Scientist: The target is an archaeal acylphosphatase: MVQVRVKFYGIVQGVFFRANTKRKAREMGINGYVRNMPDGSVEAVFEGDEKKVKEIIDWCSTKIHMARVTNVDVKYENIEEFSDFEIRY

The starting binder is a nanobody: QVQLQESGGGLVQAGGSLRLSCAASGRTDEIKYMGWFRQAPGKEREFVATISLERDIKYYTDSVKGRFTISRDNAKNTVYLQMNSLKPDDTAVYYCAASEKEVPVLLSDKEYQYWGQGTQVTVSS

The two are predicted to dock like this:
């Protein structure tokens, strides 16, 4: 069990990034949240099995059709025990 | 079968800059990621930055965001780490690493098969 805070940069807002991230996280059993940031990035907090968290980071970086990710910042954090995955505003 | 050679380390005052280079040689056609890890005395080796060679996506640990830039020279199988605004906490041995794995963000040193010998970076106050 790990928690990773991720900021995705590039063309990531206004392209269904959060909706796709929420759907994929729920499919993979990953908890946490995703939100737009004022600087134009998208922040996600992924909490779950380490292998699956690594997989969703790669998936969000490469597989969201309308998005173009160029830079990704990552930070391991302490577990908070989230119970679901939601979009935050 | 892949050899990695780092260069560019040294001693610099806080606020200064260094540029690390890592040249890959040998059977490099299967390499998917190249990146940098660092190890300070008494600490575990930690992820710094990596680049997907096929997709040109750059990944950074939070503590170096805005200060370090990873880049590459496709023609020479070389990656660079431009380190600006260096802090004493950046003092470590920096290792170049490479991976043939296609699967996901390579934050763990366990995901890398090839390693350089390391280059010392020392940042004095």
């Amino acid at each position: 069990m790990v928690q990773v805070r991720v900021k995705f940069y590039g063309i990531v807002q206004g392209v269904f990034f959060r909706a796709n991230t929420k759907r994929k996280a729920r499919e993979m059993g990953i908890n946490g949240y995703v939100r737009n940031m004022p600087d134009g990035s998208v922040e996600a907090v992924f909490e779950g099995d380490e292998k699956k968290v690594k997989e969703i980071i790669d998936w969000c970086s490469t597989k969201i059709h309308m998005a173009r990710v160029t830079n990704v910042d990552v930070k391991y954090e302490n577990i908070e025990e989230f119970s679901d995955f939601e979009i935050r505003y | 079968q892949v050899q990695l050679q780092e260069s560019g380390g040294g001693l610099v005052q806080a606020g200064g800059s260094l540029r690390l280079s890592c040249a890959a040689s040998g059977r490099t056609d299967e390499i998917k990621y190249m990146g940098w890890f660092r190890q300070a005395p008494g600490k575990e080796r930690e992820f710094v930055a990596t680049i997907s060679l096929e997709r040109d996506i750059k990944y950074y640990t939070d503590s170096v965001k805005g200060r370090f830039t990873i880049s590459r020279d496709n023609a020479k199988n070389t990656v660079y780490l431009q380190m600006n605004s260096l802090k004493p906490d950046d003092t470590a041995v920096y290792y170049c690493a490479a991976s043939e794995k296609e699967v996901p963000v390579l934050l763990s040193d366990k995901e890398y098969q090839y390693w350089g010998q390391g280059t010392q970076v020392t940042v004095s106050s």

Where do they meet?

Colleague: Along the target's helical stretch from E50 to K63 and its strand from V69 to Y76. With both chains numbered sequentially, binder K58, Y60 and D62 pair with that strand through backbone hydrogen bonds, while CDR3 lies against the helix. Every structure and effect here comes from comparing computed models, not from measurement.

Scientist: With L107Y and S108D, is binding tightened or loosened?

Colleague: Greatly loosened, the model predicts. Binder L107 in CDR3 rests against target V74 and Y76, while S108 grazes K54. The candidate has no reliable placement. Tyrosine may crowd that hydrophobic patch, but the mutations aren't separated.

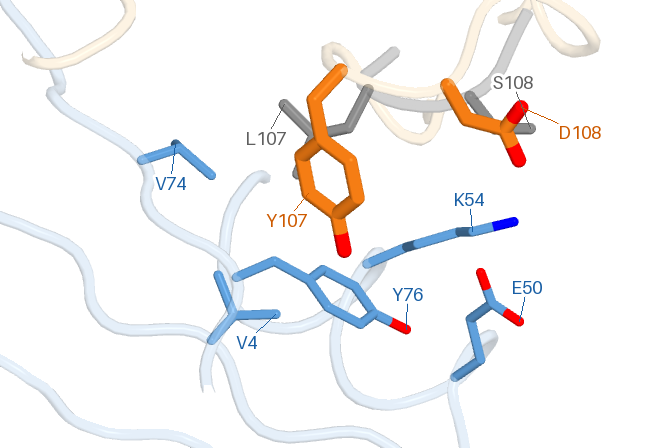
L107Y and S108D near target K54, V74 and Y76, with old side chains gray, new ones orange and target residues blue. These views use one predicted model apiece and draw its polar contacts as dashes; a bond that most other predictions lack is treated as absent in the text.

Scientist: What happens with Y59H, V103G and V105P?

Colleague: Predicted binding falls sharply. Binder Y59 in CDR2 touches target V72; in CDR3, V103 brushes E55 and V105 meets I57 and D58. The model cannot settle on a complex. Proline might distort the loop, though any of the three could contribute.

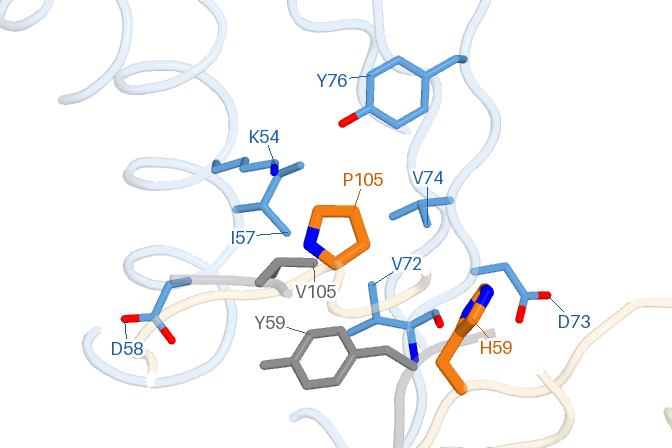
Y59H and V105P with target I57, D58 and V72.

Scientist: Is complex formation favoured by P104R with E111V?

Colleague: It is predicted to be strongly disfavoured, with no dependable arrangement. Binder P104 lies against target K54 and E55, and E111 forms a salt bridge with K54. Removing that acid while adding a positive charge near the lysine plausibly hurts.

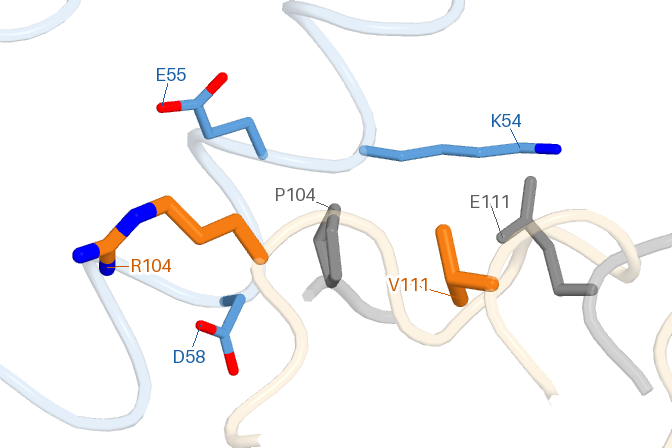
P104R and E111V with target K54, E55 and D58.

Scientist: Does I57R gain or lose affinity?

Colleague: It loses a great deal of predicted affinity. Binder I57 in CDR2 nestles against target S61 and V69. The nanobody now sits differently, with arginine hydrogen-bonding to N71 and the V72 backbone and forming a salt bridge with D73. Those polar links apparently cannot replace the original fit.

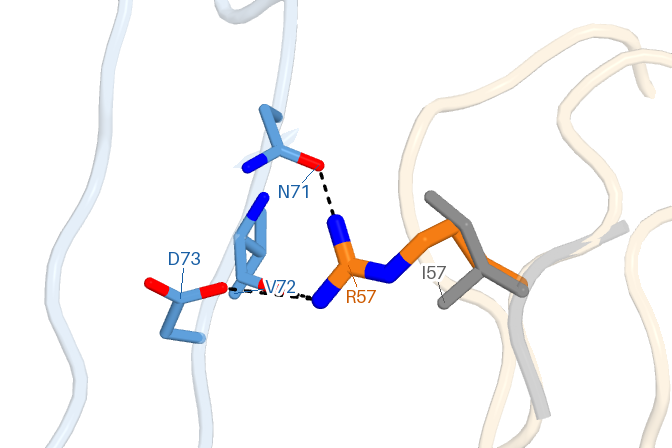
I57R with target N71, V72 and D73, the old binder laid onto the new pose.

Scientist: Is binding diminished by L107I?

Colleague: Yes, in the model. The isoleucine keeps target Y76 but loses V74. Branching closer to the backbone may shorten its reach in this loop.

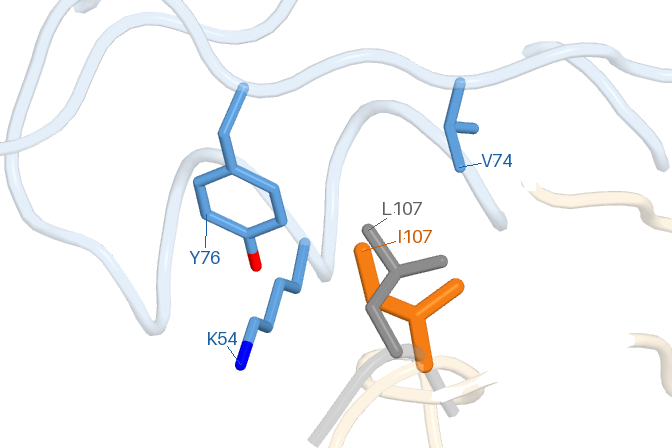
L107I with target K54, V74 and Y76.

Scientist: Does I57L sacrifice binding strength?

Colleague: Yes, predicted strength drops. Leucine retains target S61 and V69 and adds T70. Elsewhere, binder V105 gains K54 while P104 loses E55. The contacts offer no clear explanation, though isoleucine's shape may fit better.

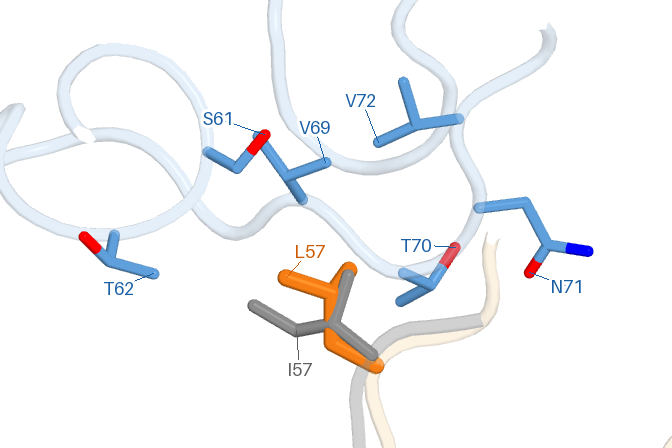
I57L with target S61, V69 and T70.

Scientist: Do K58R and P104T tighten or loosen things?

Colleague: Tighten, by the prediction, so this candidate becomes the incumbent. Binder R58 keeps the backbone bonds to target T70 and V72. T104 gives up K54 but stays against E55 and adds a backbone hydrogen bond to it, perhaps because threonine has the amide hydrogen proline lacks. Binder Y59 also gains a hydrogen bond to target S61, and R55 one to the T62 backbone. Neither mutation can be credited alone.

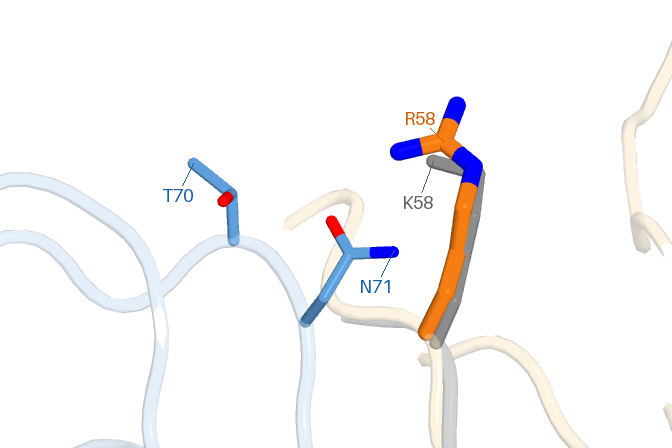
K58R with target T70 and N71.

Scientist: What happens to binding with L107V?

Colleague: It likely goes far down. The incumbent's leucine touches target V74, whereas valine touches Y76 instead. As with isoleucine, losing V74 may matter.

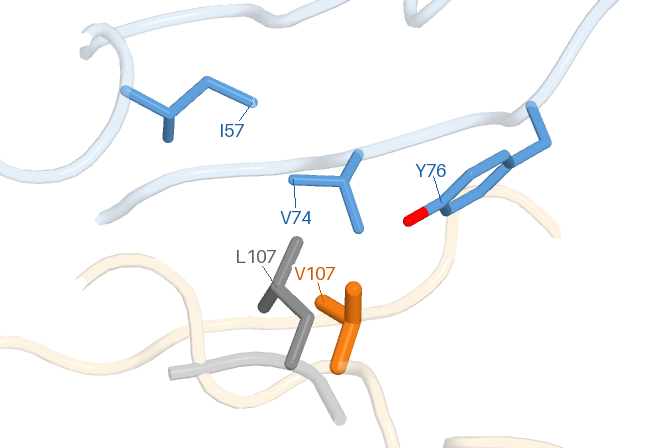
L107V with target I57, V74 and Y76.

Scientist: Do V103I, L107F and S108M favour the complex?

Colleague: They heavily disfavour it in the model. Binder I103 still only skims target D58, M108 leans on K54, and F107 spreads over K54, I57, V74 and Y76. However, the hydrogen bonds from binder R55 and Y59 to the helix disappear. Added bulk may shift the binder, so keeping V74 is no guarantee.

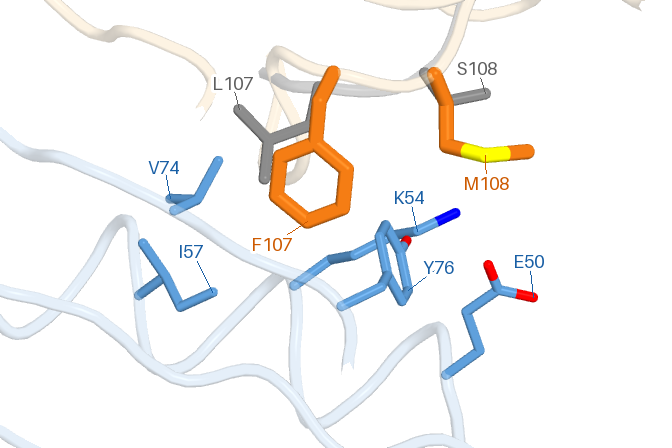
L107F and S108M with target K54, I57, V74 and Y76.

Scientist: Is affinity gained or lost with I57Q, L106W and L107F?

Colleague: Much is lost, by the prediction, and no trustworthy complex emerges. Glutamine puts a polar group where binder I57 meets target S61 and V69. Large rings replace L106, which hardly reaches D58, and L107, against V74. Polarity or crowding could be responsible.

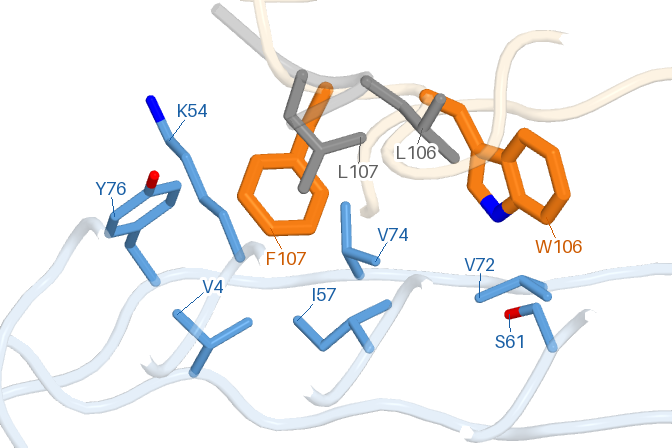
L107F and L106W with target I57, S61, V74 and Y76.

Scientist: Is binding diminished by R55G with Y59W?

Colleague: Yes, severely in the prediction, and the binder's placement becomes uncertain. Glycine removes the CDR2 arginine that bonds to target T62's backbone, albeit near the like-charged K63. Tryptophan is bulkier than Y59 and lacks its hydroxyl for bonding to target S61. Either change could matter.

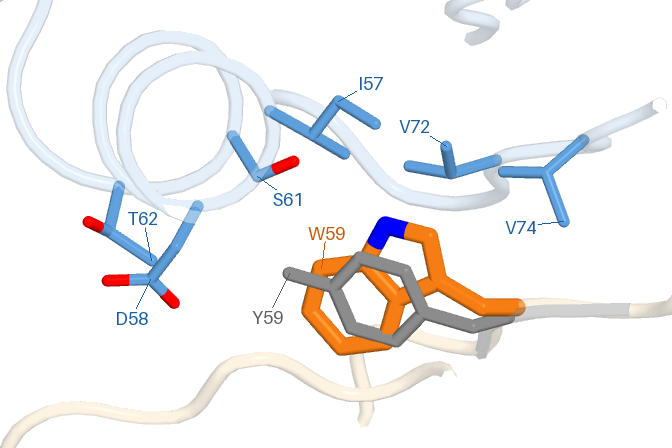
Y59W with target S61, T62 and V72, the variant laid onto the earlier design's pose.

Scientist: Do Y59V and L106Y sacrifice strength?

Colleague: Yes, modelled strength declines. Binder V59 keeps target V72 but loses S61, hydrogen bond included, while Y106 finds no lasting partner. Framework F47 also loses target V74. This suggests tyrosine's reach at 59 is useful, without isolating it.

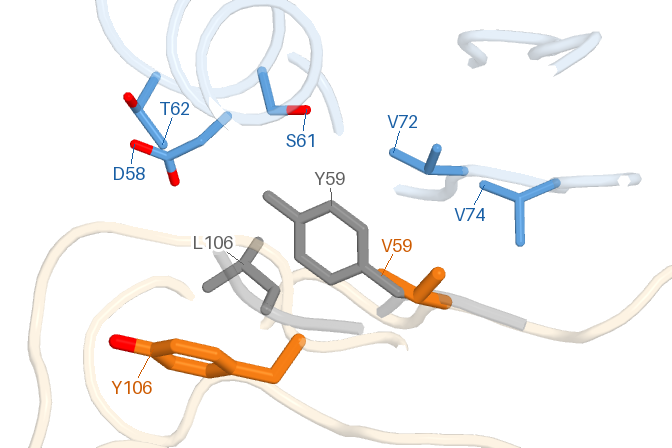
Y59V and L106Y with target D58, S61 and V72.

Scientist: With V103S, is binding tightened or loosened?

Colleague: Greatly tightened, the model says, giving a new incumbent. Serine, like valine, scarcely contacts target D58. The changes lie elsewhere: binder V105 regains target I57 and E111 regains its K54 salt bridge, while R55 trades its T62 hydrogen bond for packing. A smaller residue may let CDR3 settle better.

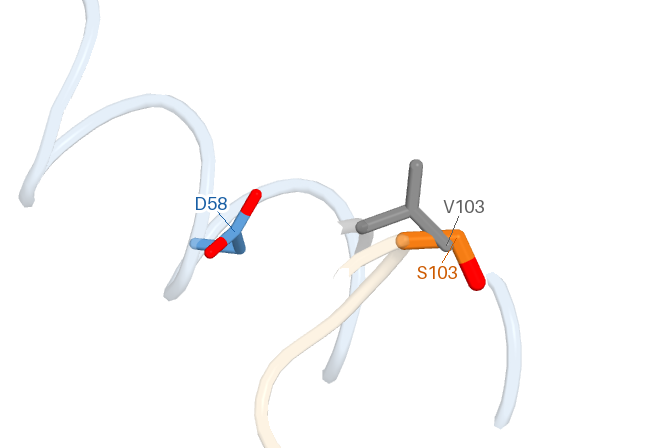
V103S with target D58.

Scientist: What happens with E111D?

Colleague: Binding likely goes up, and this candidate takes over. Aspartate keeps the salt bridge to target K54, and binder S108 now hydrogen-bonds to that lysine too. The shorter acid may hold it where both can reach.

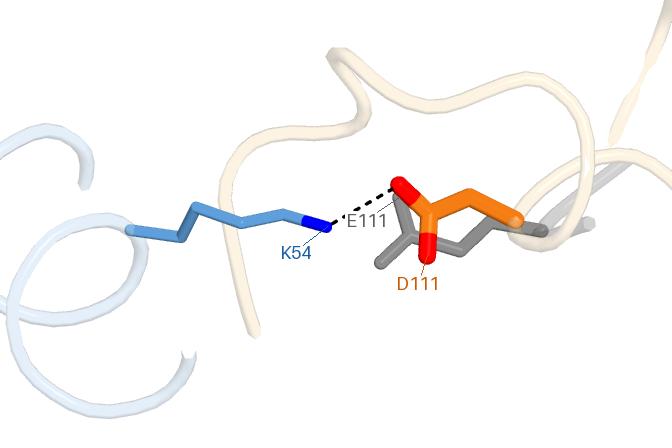
E111D with target K54.

Scientist: Is the complex favoured by V105A, L107I and S108T?

Colleague: Favoured, in the prediction, so all three carry forward. Binder A105 keeps target K54 and I57 and adds a backbone hydrogen bond with K54. I107 touches K54, V74 and Y76, and T108 preserves the hydrogen bond to K54, although binder R55 loses its salt bridge with D58. L107I alone was unfavourable earlier; perhaps the altered loop now lets it reach V74. Individual contributions remain unknown.

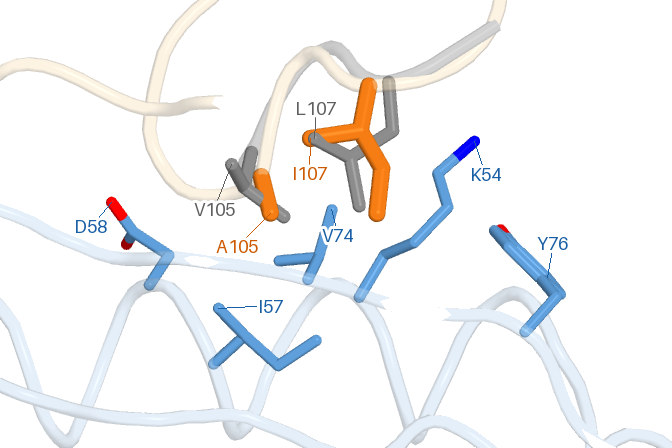
L107I and V105A with target K54, I57, V74 and Y76.

Scientist: Does S103G gain or lose affinity?

Colleague: Neither, as modelled, so serine stays. Both residues only brush target E55 and D58, suggesting that smallness matters here more than the hydroxyl.

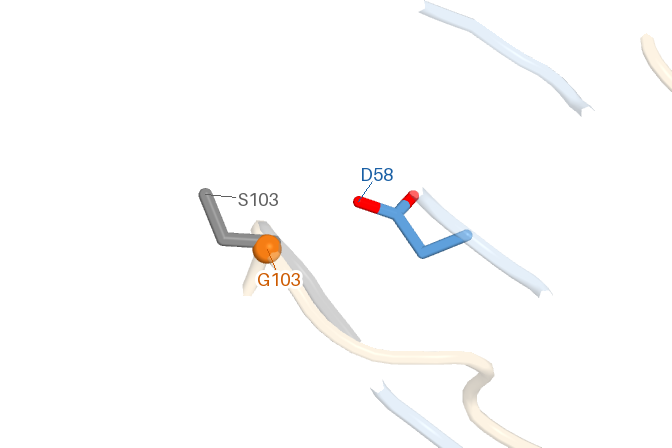
S103G with target D58.

Scientist: Is binding diminished by R58E?

Colleague: No, predicted binding is about level, and the incumbent stands. Glutamate keeps the backbone bonds to target T70 and V72 and adds a hydrogen bond to N71. Tolerating a charge reversal suggests this position works mainly through its backbone.

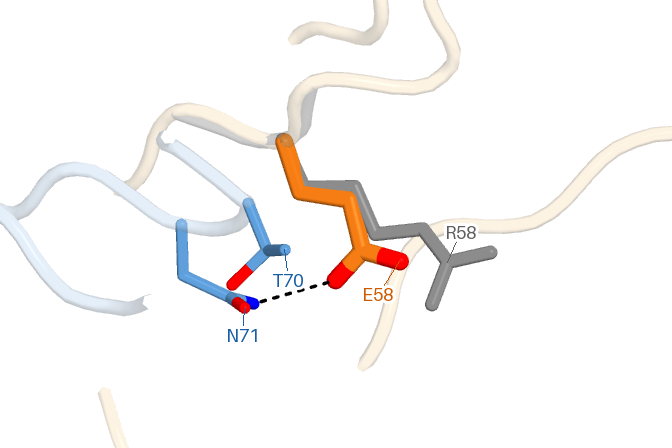
R58E with target T70 and N71.

Scientist: Which design is best overall?

Colleague: The one carrying K58R, V103S, P104T, V105A, L107I, S108T and E111D. It is predicted to bind far better than the start, with a confidently modelled interface: QVQLQESGGGLVQAGGSLRLSCAASGRTDEIKYMGWFRQAPGKEREFVATISLERDIRYYTDSVKGRFTISRDNAKNTVYLQMNSLKPDDTAVYYCAASEKESTALITDKDYQYWGQGTQVTVSS

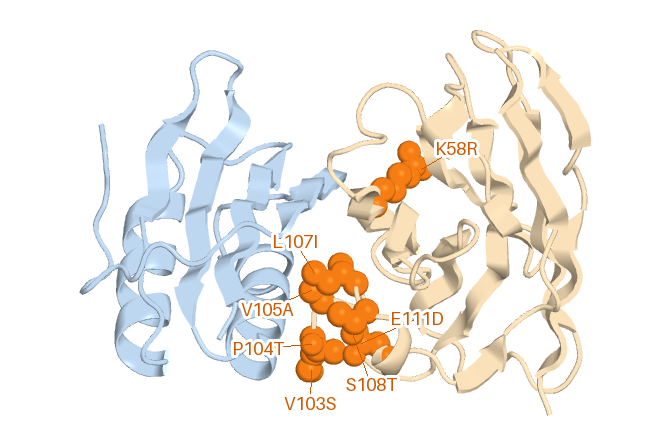
The whole final complex, target pale blue and binder pale orange, with side chains that differ from the start as orange spheres.

Scientist: So what does this target want?

Colleague: The predictions favour backbone pairing from binder 58, 60 and 62 to target T70, V72 and V74, with either charge tolerated at 58. Alongside, they favour isoleucine at binder 57 against target S61 and V69, and tyrosine at 59 spanning S61 and V72.

In CDR3, they favour a small residue at 103 and a medium aliphatic one at 107 that reaches target V74. Target K54 is best surrounded by a short acid at binder 111, a hydroxyl at 108 and, in the best combination, alanine at 105.

They disfavour arginine or leucine at binder 57 and valine at 107. Aromatics at 106 or 107, proline at 105, and removal of R55 or the acid at 111 also warrant caution, though those appear only in combinations.